Client: The target is a bacterial antibiotic biosynthesis monooxygenase.

Target sequence: MIAREWKCRVPEFHSEGFTGYLYETGIKDSSATPGFQGAQIFRRSLAGKVELTLITYWDKLASIHAFAGDDISQARLYPEDEVYELEPELTVQHYEVIEHQLSPEL

Starting minibinder sequence: GNVEIGEFQSPNGTLEVFRDTFVDDDGTEYEVVFLFFMPPEVTSPELRERRREQMLERFRDFMRRLREAAQ

This is the structural model for those sequences.
């Protein structure tokens, strides 16, 4: 399983609004792509800003290519990002998820 | 503990949305939202709970790796 990590910052007053926008854009599009397994959003406060980390989980790398295209290291940004005063990381990181135990698959 | 705050319907199944808080080793507090993907065939509460538990295991492993890579 592969984890795709993207980080950004928004002003604190945009935190809830931009989190809602992530559901309608990045998460909606990811969840409509075959191979999507789930997601996490982390939020923490940073001196008048909020750092958001979006982590999406995928069964295999090919599924991420179906979502993000040929260059999967580039963040997929959306048209209204400027409305939220977004400070995005432009690149994303990918990690192999190592499982500690073998469980029956559901 | 984890608190369910909603659901989204997608073409491929249901996204269950849970909220919790997490404090890392440095004492930094994070708000965490989990989106658990439930395919249409995963309908029973028991199967959904098992799938959430598997995802949480993968989350703990991933967070550990991220902390190690940041050092």
């Amino acid at each position: 399983m592969i984890a795709r990590e993207w980080k950004c910052r928004v002003p604190e007053f945009h935190s809830e609004g931009f989190t809602g926008y992530l559901y309608e854009t990045g998460i909606k599009d990811s969840s409509a792509t075959p191979g999507f397994q789930g997601a996490q959003i982390f939020r923490r406060s940073l001196a008048g800003k909020v750092e958001l980390t979006l982590i999406t989980y995928w069964d295999k790398l090919a599924s991420i290519h179906a979502f993000a295209g040929d260059d999967i290291s580039q963040a997929r940004l959306y048209p209204e990002d400027e409305v939220y005063e977004l400070e995005p990381e432009l690149t994303v990181q990918h990690y192999e998820v190592i499982e500690h135990q073998l469980s029956p698959e559901l | 503990g984890n608190v369910e705050i909603g659901e989204f319907q997608s073409p491929n199944g249901t996204l269950e949305v849970f909220r919790d808080t997490f404090v890392d080793d440095d004492g930094t507090e994070y708000e965490v939202v989990f989106l658990f993907f439930m395919p249409p065939e995963v309908t029973s509460p028991e199967l959904r709970e098992r799938r959430r538990e598997q995802m949480l295991e993968r989350f703990r492993d991933f967070m550990r790796r991220l902390r190690e890579a940041a050092q």

Consultant: The structures here are computed rather than measured, so every effect on binding is a prediction.

Client: With the starting binder as the reference, what does F62E do?

Consultant: Computed binding goes down sharply. F62, on the binder's helix, rests against target A3, I55 and Y95, a largely nonpolar patch. With glutamate there, the binder can no longer be placed reliably on the target. A likely reason is that a charged group is costly to bury where an aromatic ring fits comfortably.

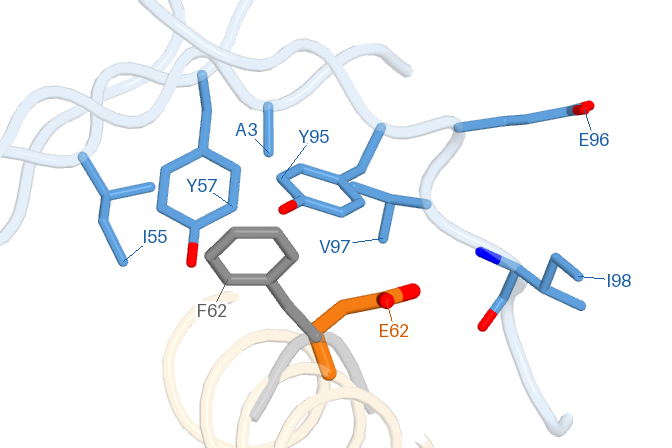
F62E is laid onto the reference pose near target A3, I55 and Y95, with the old side chain gray, the new one orange and target residues blue. Throughout, dashed lines are the polar contacts of just the one model drawn; the text goes by what most predictions agree on, which may be fewer bonds.

Client: What about R58K, a turn away on that helix?

Consultant: It is a far poorer predicted binder. Binder R58 lies against target M1 and E99 and forms a salt bridge with E99. Lysine keeps the charge, yet the design has no dependable bound arrangement. Arginine's longer reach or its broad hydrogen-bonding tip may matter here.

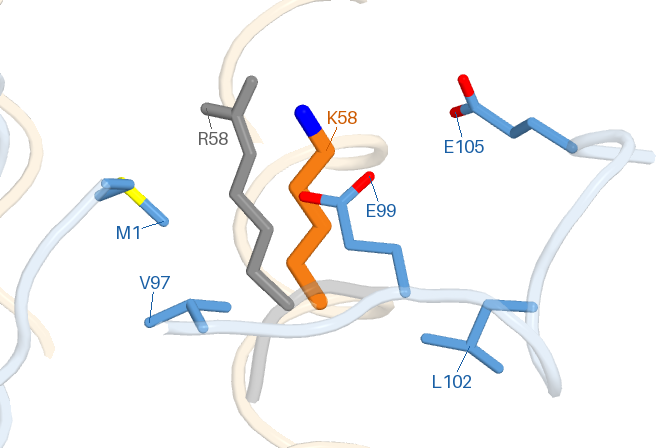
R58K is shown with target M1, V97 and E99.

Client: How does F62L fare?

Consultant: It underperforms badly in silico. Leucine is hydrophobic like the binder's original phenylalanine, but the model is unsure where this design sits. That suggests greasiness alone is insufficient against target A3, I55 and Y95, and that the ring's size or flat shape counts.

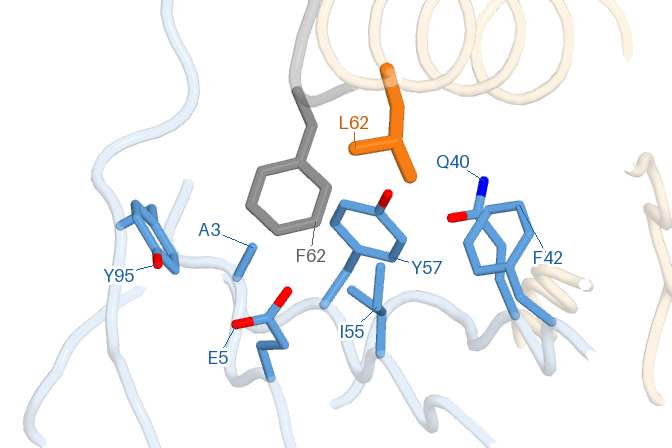
F62L is overlaid on the reference pose beside target A3, I55 and Y95.

Client: And L15Y, on the binder's second strand?

Consultant: This design is predicted to bind much worse. Binder L15 nestles against target S31 and F36, whereas the tyrosine version yields no trustworthy complex. The larger, stiffer side chain may be hard to accommodate, though there are no new contacts to check that against.

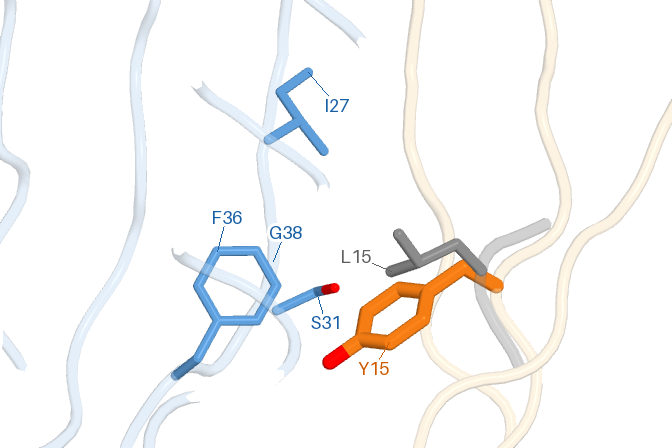
L15Y appears with target I27, S31 and F36.

Client: What happens with E31V/L35R/L66N?

Consultant: Computed binding falls steeply. On the binder's third strand, E31 forms a salt bridge with target R43, and L35 sits among target Y23, I27, A39 and I41. On the helix, binder L66 touches target Y95. The changes remove a charge pair, put a charge at a hydrophobic site and make a nonpolar contact polar, and no reliable placement results. Any of them could be responsible.

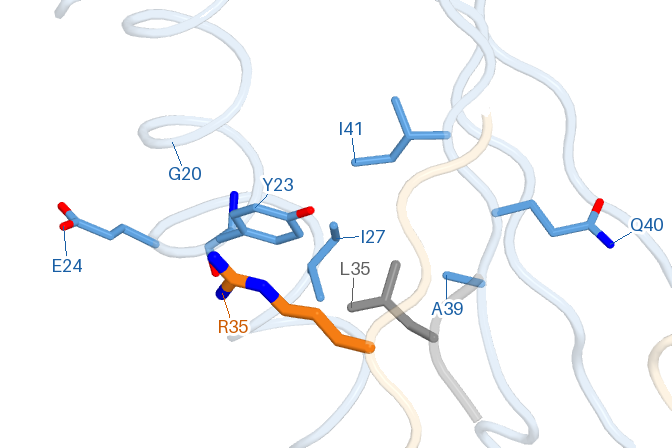
L35R is laid onto the reference pose among target Y23, I27, A39 and I41.

Client: What does F62K give?

Consultant: A much poorer predicted binder, with no settled position on the target. Lysine's flexible, charged chain presumably cannot replace the binder's ring against target A3, I55 and Y95. Acidic, basic and aliphatic replacements all lose heavily, which points to a preference for phenylalanine's shape.

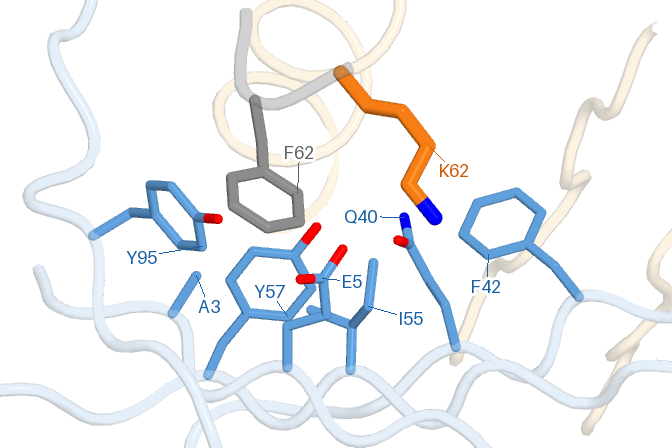
F62K is superimposed on the reference pose near target A3, I55 and Y95.

Client: How about F37P?

Consultant: It is predicted to bind far better, and it becomes the reference. At the end of the binder's third strand, F37 leans on target F36 and Q37. Proline keeps the contact with Q37, and the binder shifts on the target: its M55, for example, now meets target P104 instead of Y57. The local contacts alone don't explain the gain. Proline restricts the backbone and takes up less room, so it may let the binder settle more favorably.

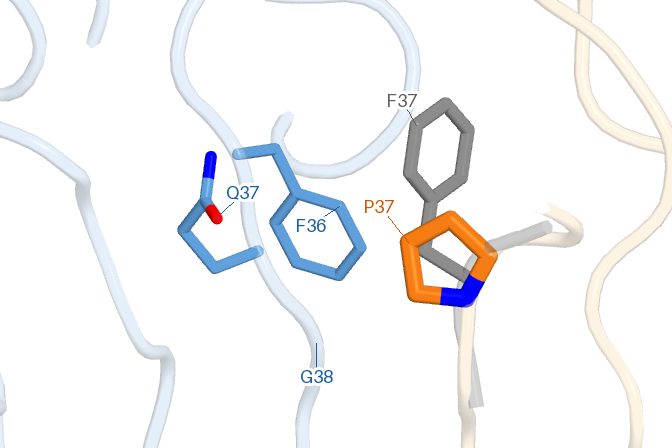
F37P is shown beside target F36, Q37 and G38.

Client: With P37 carried forward, what does E29L/V33S/L35S do?

Consultant: That design underperforms by a wide margin in silico. These third-strand positions keep their backbone hydrogen bonds to target S45, I41 and A39, and both serines hydrogen-bond to target Y23. However, the packing of binder L35 against target Y23, A39 and I41 disappears, as does that of binder F34 against target F42. The new polar bonds probably fail to repay the lost hydrophobic contact, although no single change can be blamed.

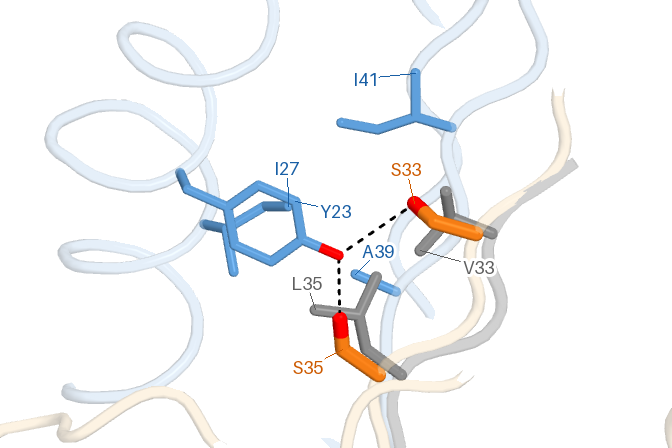
L35S and V33S are drawn with target Y23, I27, A39 and I41.

Client: What is the effect of D61H?

Consultant: Computed binding is essentially unchanged, so the reference stays. Neither aspartate nor histidine at this position on the binder's helix makes lasting contact with the target, which is probably why the swap matters so little.

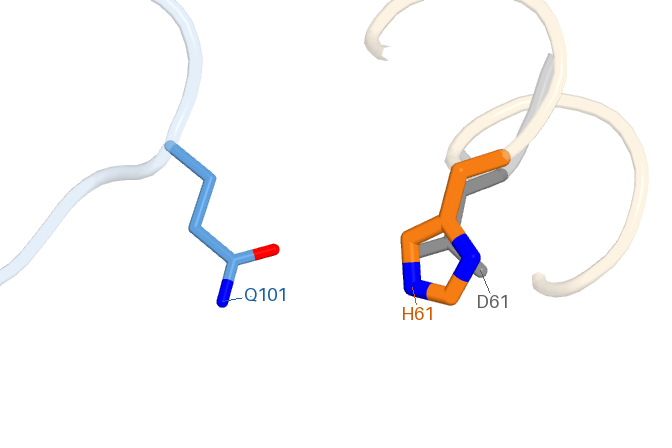
D61H is shown with target Q101.

Client: How does L15Y behave now that the binder has P37?

Consultant: Again it is predicted to bind much worse. Binder Y15 touches target S31 and F36 just as leucine does, but its surroundings rearrange. Binder S10 loses its hydrogen bond to target S31, binder P11 leaves target K28, and binder L35 leaves target I41. New hydrogen bonds from binder N12 and R51 to the target backbone apparently don't compensate. The inference is that extra bulk disturbs neighboring contacts even while keeping its own.

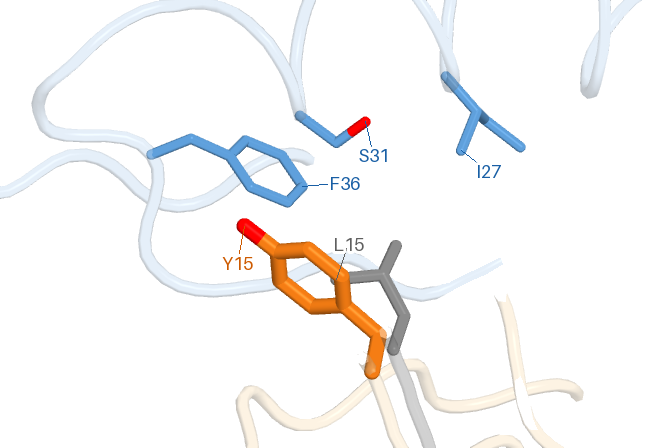
L15Y is pictured next to target I27, S31 and F36.

Client: And V32W?

Consultant: It performs about the same in silico and isn't kept. Valine and tryptophan at this spot on the binder's third strand both lie against target F42. Elsewhere, the gains include a salt bridge from binder R51 to target E105, while the losses include binder F62's contact with target F42. The big ring seems to fit, but mainly trades some contacts for others.

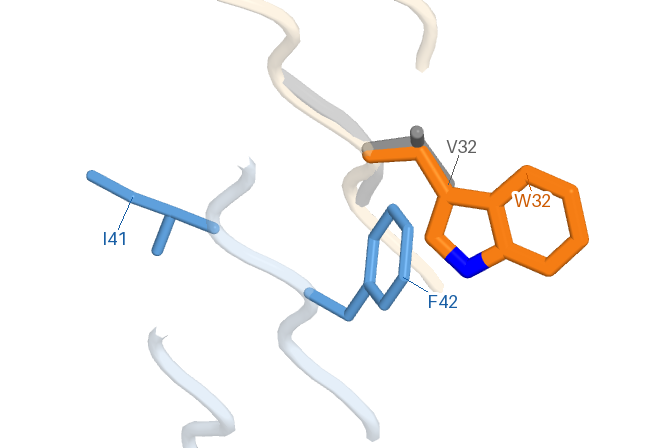
V32W is shown with target I41 and F42.

Client: What about V33I, next door?

Consultant: Predicted binding holds level, and the reference is unchanged. Binder V33 pairs with target I41 through the backbone. Isoleucine preserves that hydrogen bond and adds side-chain contact with I41, to no evident benefit. The backbone pairing may be this position's main contribution.

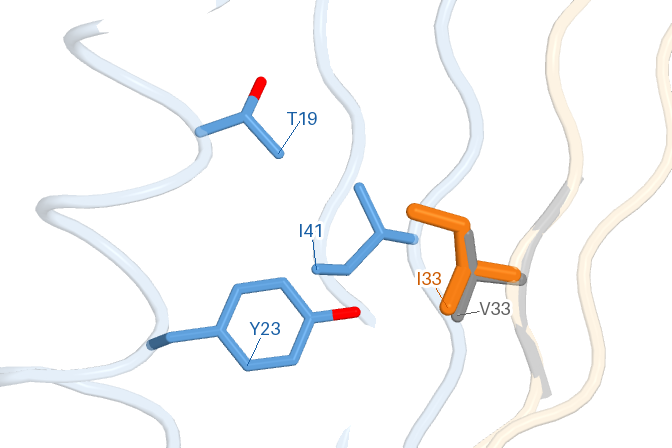
V33I appears alongside target T19, Y23 and I41.

Client: How does M55V compare?

Consultant: It is neither a better nor a poorer predicted binder, so M55 stays. Both side chains reach target P104 from the binder's helix, suggesting that this contact doesn't need methionine's length.

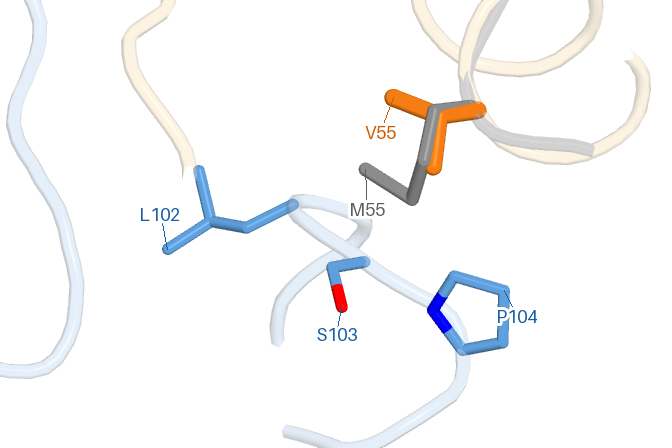
M55V is drawn near target L102, S103 and P104.

Client: What comes of T28E/V33I/E41D?

Consultant: Computed binding goes down. Binder T28, on the third strand, grazes target R44 and S45, while glutamate grazes only S45. Binder E41, in a loop, brushes target L106, and the shorter aspartate loses that touch. Binder E29 also gives up a backbone hydrogen bond to target S45, although binder R51 gains a salt bridge to target E105. V33I again adds contact with target I41 and is neutral alone, so suspicion falls on the other two changes or on the combination.

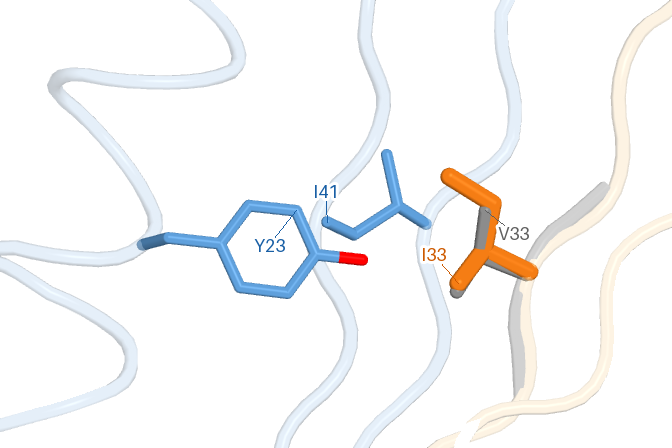
V33I is shown with target Y23 and I41.

Client: What does F34Q do?

Consultant: It outperforms the reference in silico and takes its place. Binder F34, on the third strand, contacts target Q40, F42 and L102. Glutamine lets go of F42 and L102 but stays against Q40 and hydrogen-bonds to it, as two amide side chains readily can. Binder F36 also gains contact with target G38, and binder P39 and R51 with target E105, the latter by a salt bridge. The benefit may come from the polar match, these wider adjustments or both.

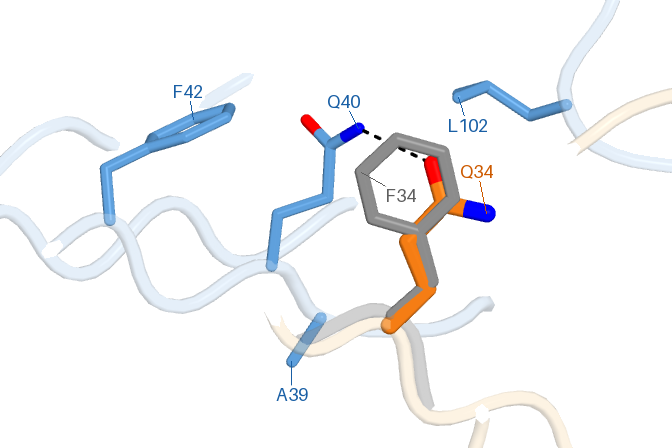
F34Q is pictured among target Q40, F42 and L102.

Client: On top of P37 and Q34, how does Y30W/V33T/R51V fare?

Consultant: This is a better predicted binder and the new reference. Binder Y30, on the third strand, rests on target R44, while tryptophan spans both R44 and F42. Binder T33 retains the backbone bond to target I41. On the helix, R51V exchanges the salt bridge with target E105 for nonpolar contact with P104. Binder T28, P39 and E41 also settle against target R44, P104 and L106, respectively, while binder L15 leaves target F36 and binder E29 loses its backbone pairing with target S45. Broader packing plausibly explains the gain, but the credit belongs to the three changes together.

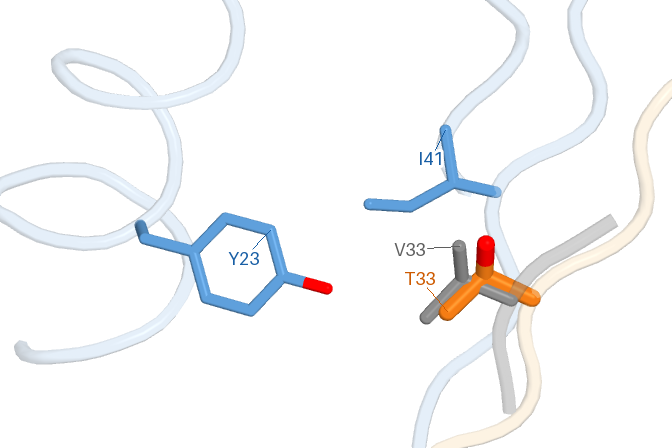
V33T is drawn beside target Y23 and I41.

Client: What about S10A on that background?

Consultant: Computed binding hardly moves, and S10 is retained. This serine on the binder's first strand hydrogen-bonds to target S31, which alanine only skims. Binder N12 also stops packing against target A32. The hydrogen bond may be worth little overall, since water can satisfy the same groups.

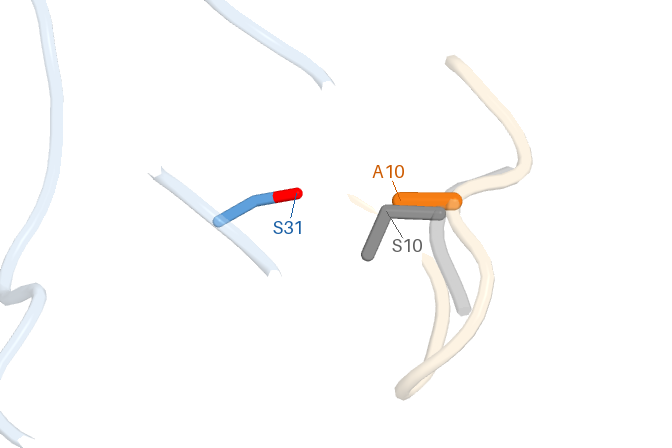
S10A is shown with target S31.

Client: And Q34M?

Consultant: It is predicted to bind about as well as the reference, which keeps Q34. Methionine loses the hydrogen bond to target Q40 but still lies against it and also reaches target L102, while binder P37 gains contact with target G38. The hydrogen bond therefore looks replaceable. Glutamine and methionine are both slender and flexible, which may suit this site better than a rigid ring.

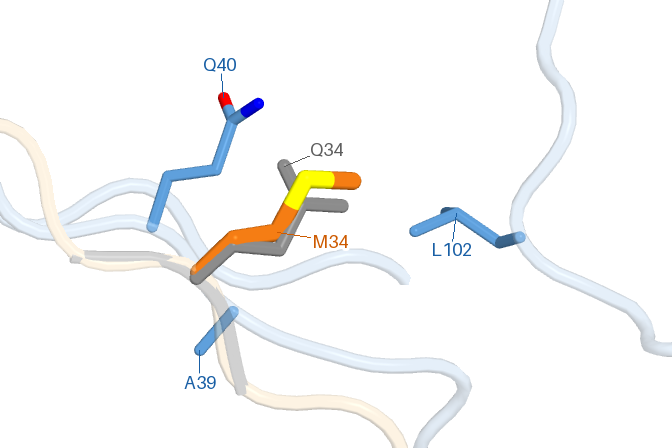
Q34M appears with target A39, Q40 and L102.

Client: What happens with L15N?

Consultant: It roughly ties in silico, so the reference stands. Binder L15 now rests only on target S31, and asparagine makes glancing contact with target S31 and F36. Binder P37 picks up target G38, while binder F36 and V42 lose target L102 and L106, respectively. Set beside the tyrosine designs, this suggests that avoiding bulk at binder position 15 matters more than being hydrophobic, though the backgrounds differ.

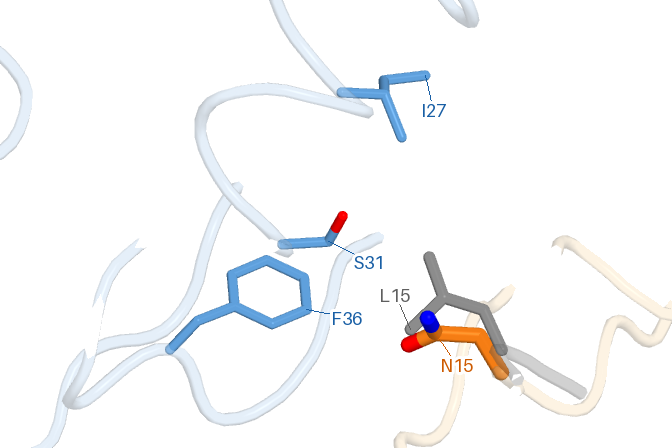
L15N is shown near target I27, S31 and F36.

Client: Which design is best overall?

Consultant: The one carrying Y30W/V33T/F34Q/F37P/R51V. It is predicted to bind far better than the start, and its interface is modeled with confidence.

Its sequence is: GNVEIGEFQSPNGTLEVFRDTFVDDDGTEWEVTQLFPMPPEVTSPELRERVREQMLERFRDFMRRLREAAQ

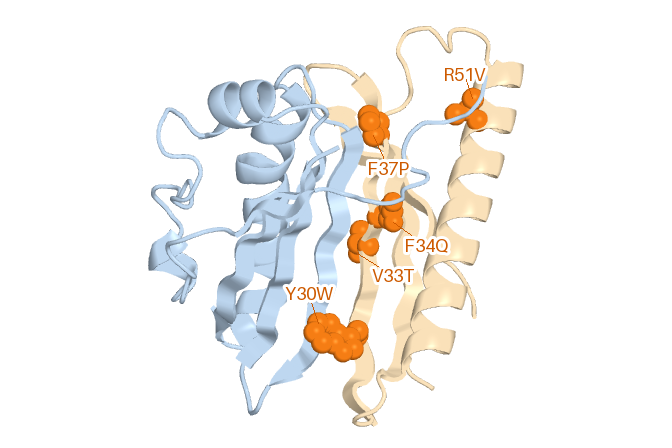
The whole final complex is shown with the target pale blue, the binder pale orange and the side chains that differ from the start as orange spheres.

Client: So what does this target want from a binder?

Consultant: The predictions favor a binder strand paired with the target's own, with binder positions 31, 33 and 35 making backbone hydrogen bonds to target R43, I41 and A39. In the best design, binder E31 adds a salt bridge to target R43, binder L35 covers target Y23 and A39, and binder W30 spans target F42 and R44, although these side chains are varied only in combinations. Along the same strand, the predictions favor proline at 37 and a flexible glutamine or methionine at 34, and they tolerate valine or tryptophan at 32 and valine, isoleucine or threonine at 33.

On the binder's helix, they favor arginine at 58 and phenylalanine at 62. That evidence comes from the starting pose; in the best design, R58 engages target Q101, S103 and E105, and F62 lies on target Q40 and F42. A small nonpolar residue at binder position 51 appears to suit target P104.

The predictions argue against replacing binder R58 or F62, even conservatively, and against a bulky ring at binder position 15. More tentatively, they also disfavor a polar or charged side chain at binder position 35, where the target offers a hydrophobic surface.